Q: The target is coenzyme PQQ synthesis protein D (PqqD) from Novosphingobium.

Target sequence: MGKLVQRAWGMLGSAQENSTLLLNVQAGRYHELNEVASRIWELLAQPIDEDDIVATLEAEYDVPAADCRDQVIAFLRELRERGMLEVV

Starting minibinder sequence: NKKKFDLLNSEDDEGNRPIVEIEDKDDGDSEEFARSFNKIASSYIEKAKKSSSEEVKEEIRLLIEFLKKHMSKKMSSSSRRILFKKLIKALNQ

Computed backbone of the complex, before any changes:
């Protein structure tokens, strides 16, 4: 899909060494992102489409393209279900 | 060489999930919950020293709202008052 996504409003975060602490102010919940999820979260600071996320991760990580895409799609779906992602 | 890709696949089912919720229990996890909030709030207080933008002020207001609504059972009254004063000071800069 060519749709742009980004962090939802009201997500506040603090980067750690190998993770990210996130506060969802509207939900009143805290999350911790693993190292790869933190990298995706960095990319979501600005509008970005799924293809560009996948391409960036393929360049930085040892992962087959099809496997990377499937995992990115699943992760973005989870962020959206939790109210942490918005479509631009 | 490229880094190891550990997003959804872990060495075991519990070892490396992409997103983990920090549990909001009414008992012994209050220190971790408060510590996480303090880390986030401090980051935005430092950001406010460098910028007076409306986006930064709105972020500080969100932190104040969360402190008032959600942290009363997670932090001592004295700790909350200290942090509240820091956030108000940051908002007014």
């Amino acid at each position: 899909m060519g749709k742009l996504v980004q962090r939802a409003w009201g997500m506040l975060g603090s980067a750690q060494e190998n993770s990210t602490l996130l506060l969802n102010v509207q939900a009143g919940r805290y999350h911790e992102l693993n190292e790869v999820a933190s990298r995706i979260w960095e990319l979501l600071a600005q509008p970005i489409d799924e293809d560009d996320i996948v391409a960036t991760l393929e360049a930085e990580y040892d992962v087959p393209a099809a496997d990377c895409r499937d995992q990115v799609i699943a992760f973005l779906r989870e962020l959206r279900e939790r109210g942490m992602l918005e479509v631009v | 060489n490229k880094k190891k890709f550990d997003l959804l696949n872990s060495e075991d089912d519990e070892g490396n999930r992409p997103i983990v919720e920090i549990e909001d229990k009414d008992d012994g996890d209050s220190e971790e919950f408060a510590r996480s909030f303090n880390k986030i709030a401090s980051s935005y207080i430092e950001k406010a020293k460098k910028s007076s933008s409306e986006e930064v002020k709105e972020e500080i207001r969100l932190l104040i709202e969360f402190l008032k609504k959600h942290m009363s059972k997670k932090m001592s009254s004295s700790s909350r008052r200290i942090l509240f004063k820091k956030l108000i000071k940051a908002l007014n800069q």

A: All structures and binding effects here are computed from a model's assessment of the interface, not measured.

Q: In the first trial, do the binder replacements E58R and L63Q tend to improve or spoil binding?

A: They are predicted to spoil it badly. Originally E58 grazes target W9 and L63 rests against target L12; the variant cannot be placed reliably. Polar glutamine may suit that greasy surface poorly, though either replacement could be responsible. The starting design remains the incumbent.

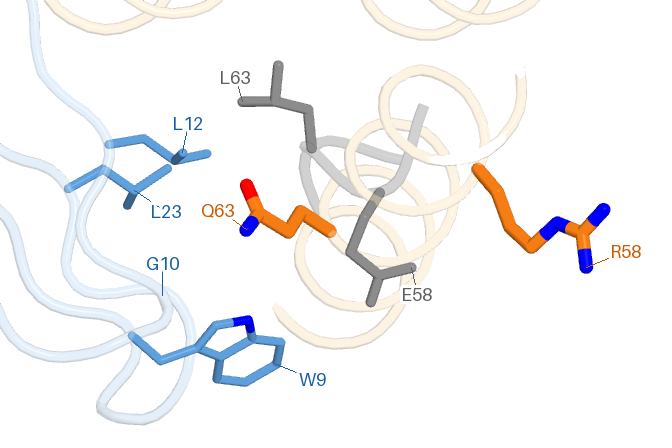
L63Q and E58R laid onto the earlier pose, with old side chains gray, new ones orange, and target W9, G10, L12 and L23 blue. Only one of the repeated predictions is pictured each time, with dashes for its possible hydrogen bonds; only those that persist from model to model count as bonds in the text.

Q: Tell me if L8Y with L62M compromises binding.

A: It doesn't; it strengthens predicted binding, and both carry forward. L8 meets only target Q71, whereas Y8 also lies against and hydrogen-bonds to A74, F75 and E78. M62 keeps target W9, L12 and V25 and adds G10. Tyrosine's ring and hydroxyl plausibly suit the partly polar target helix, but its contribution isn't isolated.

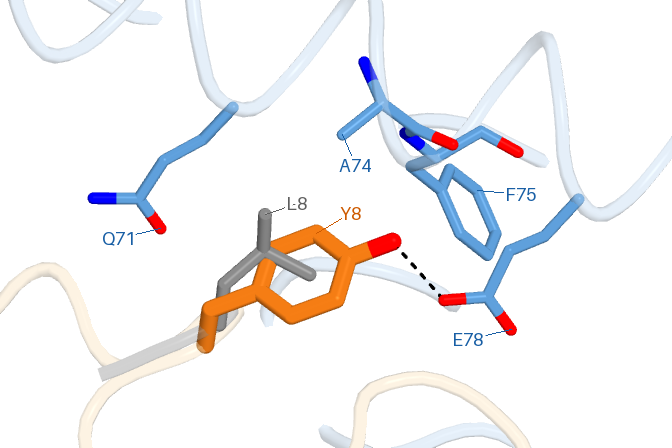
L8Y beside target Q71, A74, F75 and E78.

Q: Is binding lower or higher after F5V and M62L?

A: Lower, by prediction, so the incumbent stays. Valine keeps target V36 and Y61 and gains a backbone bond to D62, but loses phenylalanine's reach to L57, V63, C68 and Q71. L62 meets the same residues as methionine. The emptier pocket may matter, though the reversal could too.

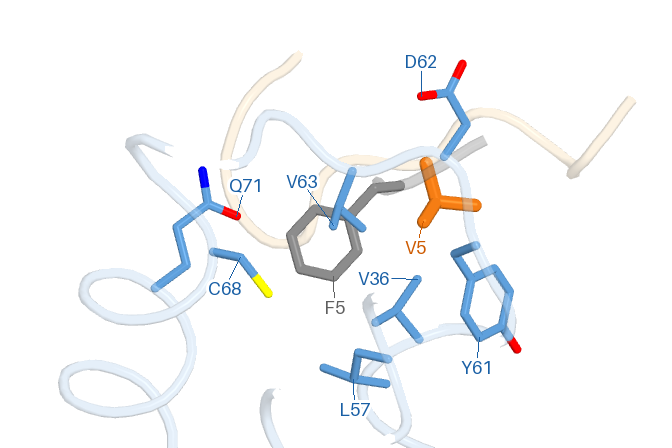
F5V among target V36, L57, Y61, D62, V63, C68 and Q71.

Q: What is the expected outcome of D6Y with S43E?

A: Probably improved binding, and both join the incumbent. S43 only brushes target G13 and S14, while the longer glutamate hydrogen-bonds to S14. Y6 loses D6's backbone bond to target N34 and finds no lasting partner. The pose also shifts, so the cause is uncertain.

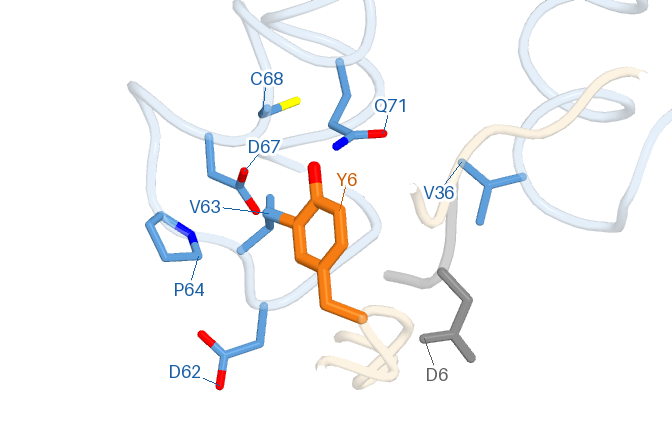
D6Y with target V36, D62, V63, P64, D67, C68 and Q71.

Q: Do Y6L and D26H tend to improve or spoil binding?

A: Seemingly neither, in the model, so the incumbent stands. Position 6 stays disengaged. H26 gives up aspartate's salt bridge to target R29 and backbone bond to Y30, suggesting these are dispensable.

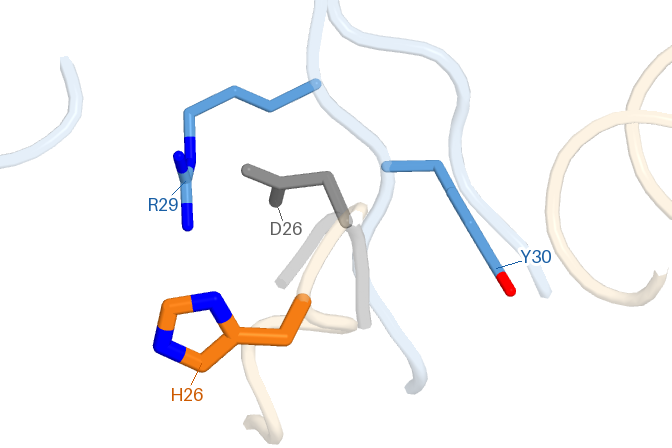
D26H near target R29 and Y30.

Q: Tell me if K3I, F33M and Y44F compromise binding.

A: Yes, predicted binding is compromised, and none is kept. I3 loses lysine's salt bridge to target E35 and backbone bonds to E60 and D62. F44 still touches target L12 but lacks the hydroxyl for bonding to G13's backbone, while M33 retains target Y30. The lost polar contacts may explain the decline.

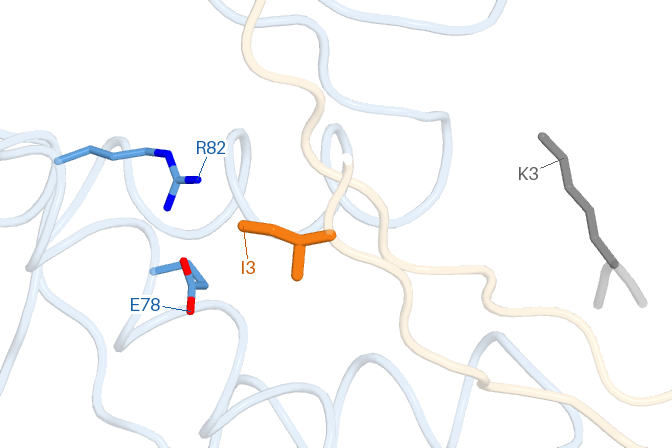
K3I, with the old binder laid onto the new pose, and target E78 and R82.

Q: Is binding lower or higher after F33T, F66H and I88E?

A: Higher, by prediction, making this the incumbent. H66 keeps target L23 and trades N24, V25 and G28 for Y30, donating or accepting a hydrogen bond through its polar ring. T33 still meets target Y30, and position 88 stays off the interface. The pose shifts too, and no single replacement can take the credit.

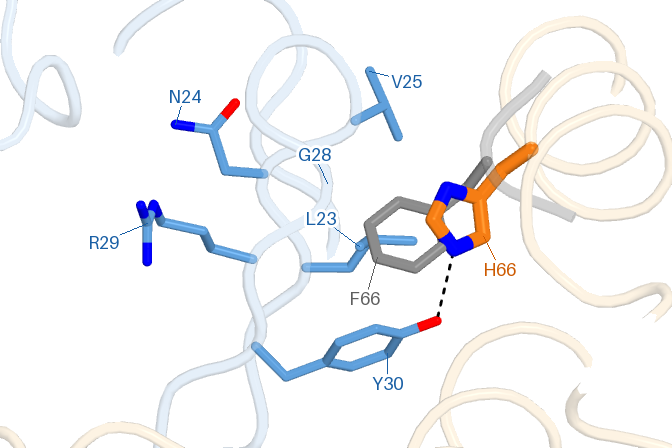
F66H with target L23, N24, V25, G28, R29 and Y30.

Q: What is the expected outcome of I22R with E59D?

A: Probably diminished binding, so both are dropped. R22 holds on to target Y30 but loses isoleucine's contacts with H31 and E32; D59 still touches target L12. A branched hydrophobic side chain may fit that target strand better.

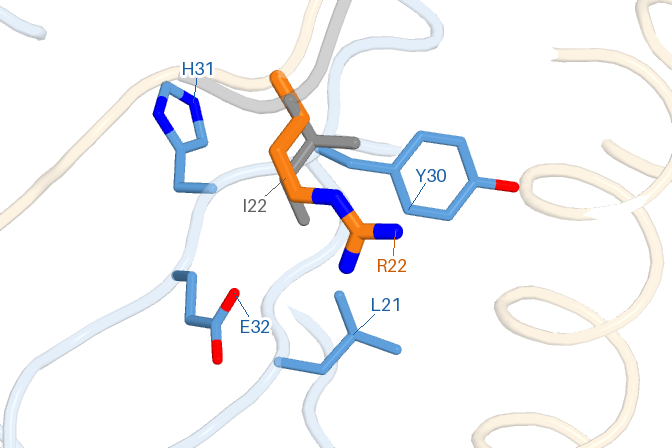
I22R beside target L21, Y30, H31 and E32.

Q: Would Y8E and Y44D improve or spoil binding?

A: They are predicted to spoil it severely, and the incumbent stays. Y8 lies along the target helix from Q71 to E78, and Y44 covers target L12 and G13; with both replaced, no dependable pose emerges. Small charged groups probably cannot substitute for rings on these surfaces.

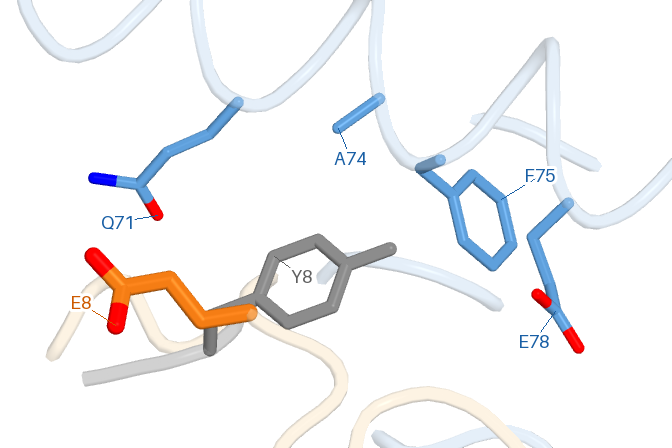
Y8E with target Q71, A74, F75 and E78.

Q: Tell me if N16V with S36I compromises binding.

A: No, modelled binding is intact but no better, so neither is kept. V16 loses asparagine's hydrogen bond to target N34, while the bulkier I36 reaches target L21 as well as Y30. These changes may cancel, or both may be minor.

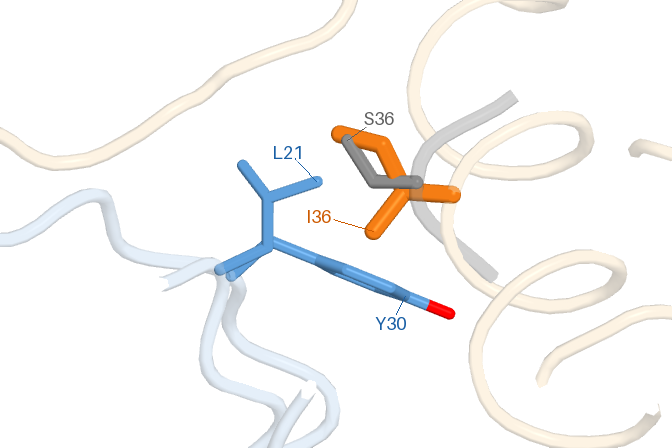
S36I beside target L21 and Y30.

Q: Is binding lower or higher after I64V and H70D?

A: Neither; the prediction is essentially the same, and the incumbent holds. Neither original residue consistently engages the target, and afterward D70 merely skims target G28.

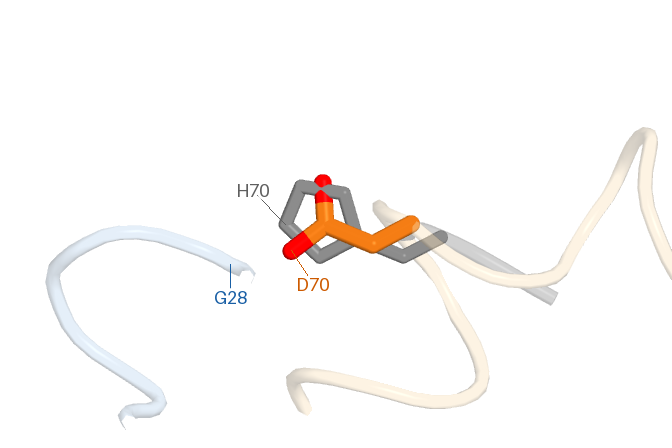
H70D near target G28.

Q: What is the expected outcome of S36I with S42N?

A: Probably unchanged binding, so neither carries forward. I36 again adds target L21, and position 42 stays clear. Binder K39 loses L21 in both S36I trials, so isoleucine may simply exchange one contact for another.

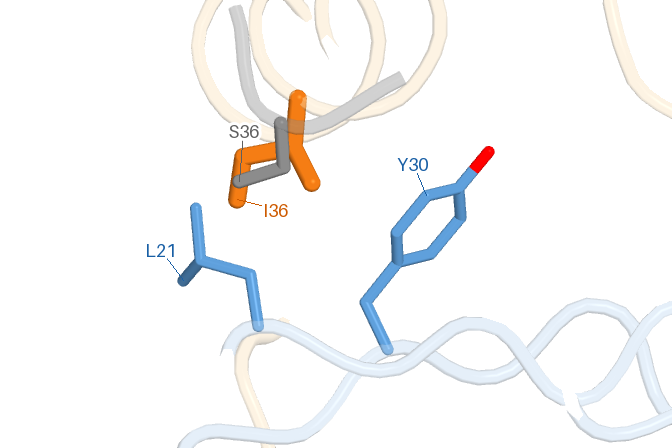
S36I with target L21 and Y30.

Q: Do I64V and K89D tend to improve or spoil binding?

A: They seem to do neither in the model, leaving the incumbent in place. Neither position has a stable target partner before or after, which may be why even a charge reversal is tolerated.

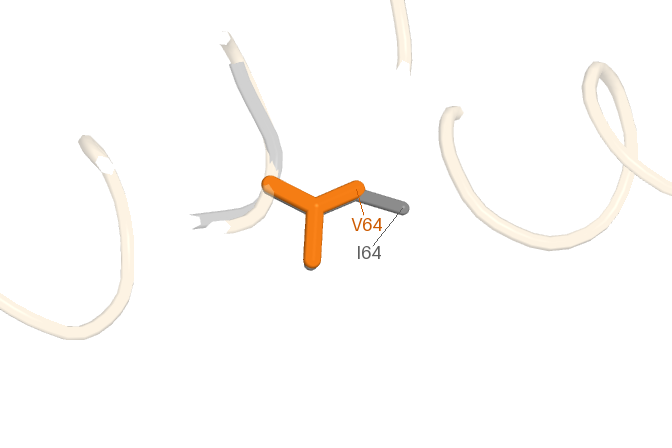
I64V, with no target residue close enough to draw.

Q: Tell me if I19W with H66I compromises binding.

A: Yes, predicted binding falls sharply, and both are discarded. W19 keeps target L33, F75 and R82 but swaps H31 and M84 for E78 and L79. I66 gains target V25 and loses Y30, hydrogen bond included. Tryptophan may be too bulky here, and the lost bond may add to the cost.

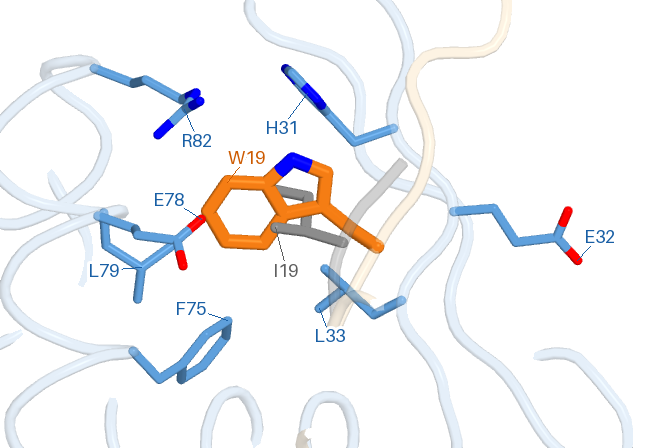
I19W among target H31, E32, L33, F75, E78, L79 and R82.

Q: Is binding lower or higher after E59N and L63M?

A: Lower, as computed, so the incumbent remains. Both positions touch target L12 before and after, and the contacts don't explain the decline.

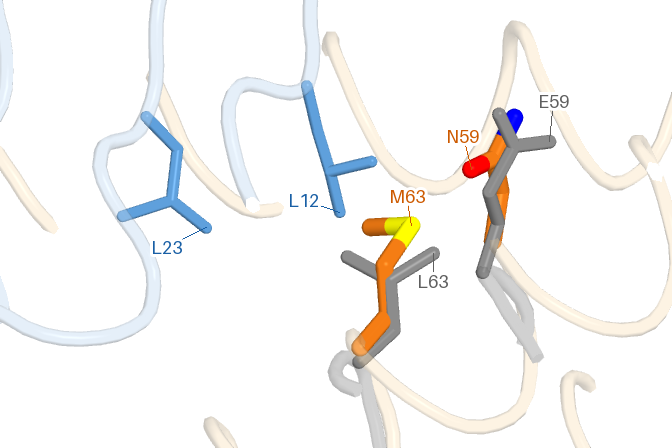
L63M and E59N near target L12 and L23.

Q: What is the expected outcome of F5E with E21Y?

A: Probably unchanged binding, and neither is adopted. E5 leaves the target pocket around V36, L57 and Y61 and only grazes D62. Y21 exchanges glutamate's hydrogen bond to target H31 and salt bridge to R82 for backbone bonds with N34. The pose shifts, perhaps compensating for the vacated pocket.

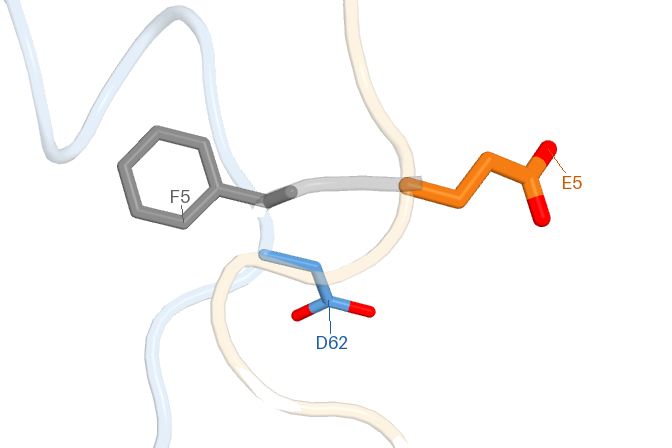
F5E, with the old binder laid onto the new pose, and target D62.

Q: Which design is best overall?

A: The incumbent carrying D6Y, L8Y, F33T, S43E, L62M, F66H and I88E. Its predicted binding is far better than the starting design's, and its interface is modelled with confidence.

Final sequence: NKKKFYLYNSEDDEGNRPIVEIEDKDDGDSEETARSFNKIASEYIEKAKKSSSEEVKEEIRMLIEHLKKHMSKKMSSSSRRILFKKLEKALNQ

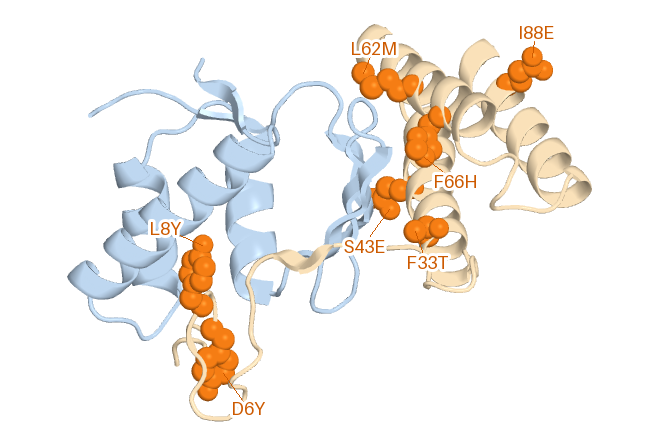
The whole final complex, with the target pale blue, the binder pale orange and side chains that differ from the start as orange spheres.

Q: What does this target want from a binder?

A: The predictions favor hydrophobic contact edged with hydrogen bonds, though the grouped replacements make each preference an inference. They favor tyrosine at binder position 8, against the target helix around F75, and at 44, over target L12 and G13. Isoleucines at 19 and 22 suit the target strand from Y30 to L33, which the binder also pairs with through its backbone. Binder M62 and L63 cover target L12, with E59 alongside.

The favored polar pairings are binder K3 with target E35, binder E43 with target S14, and binder H66 with target Y30. Binder F5 fills a hydrophobic pocket, although a shifted pose manages without it, and positions 42, 64, 70 and 89 tolerate the changes tried.

The predictions argue against exchanging both interface tyrosines for acids, or pairing tryptophan at 19 with isoleucine at 66. Variants that replace K3, I22, E59 or L63 also fare worse, and an added contact, as with I36, need not improve predicted binding.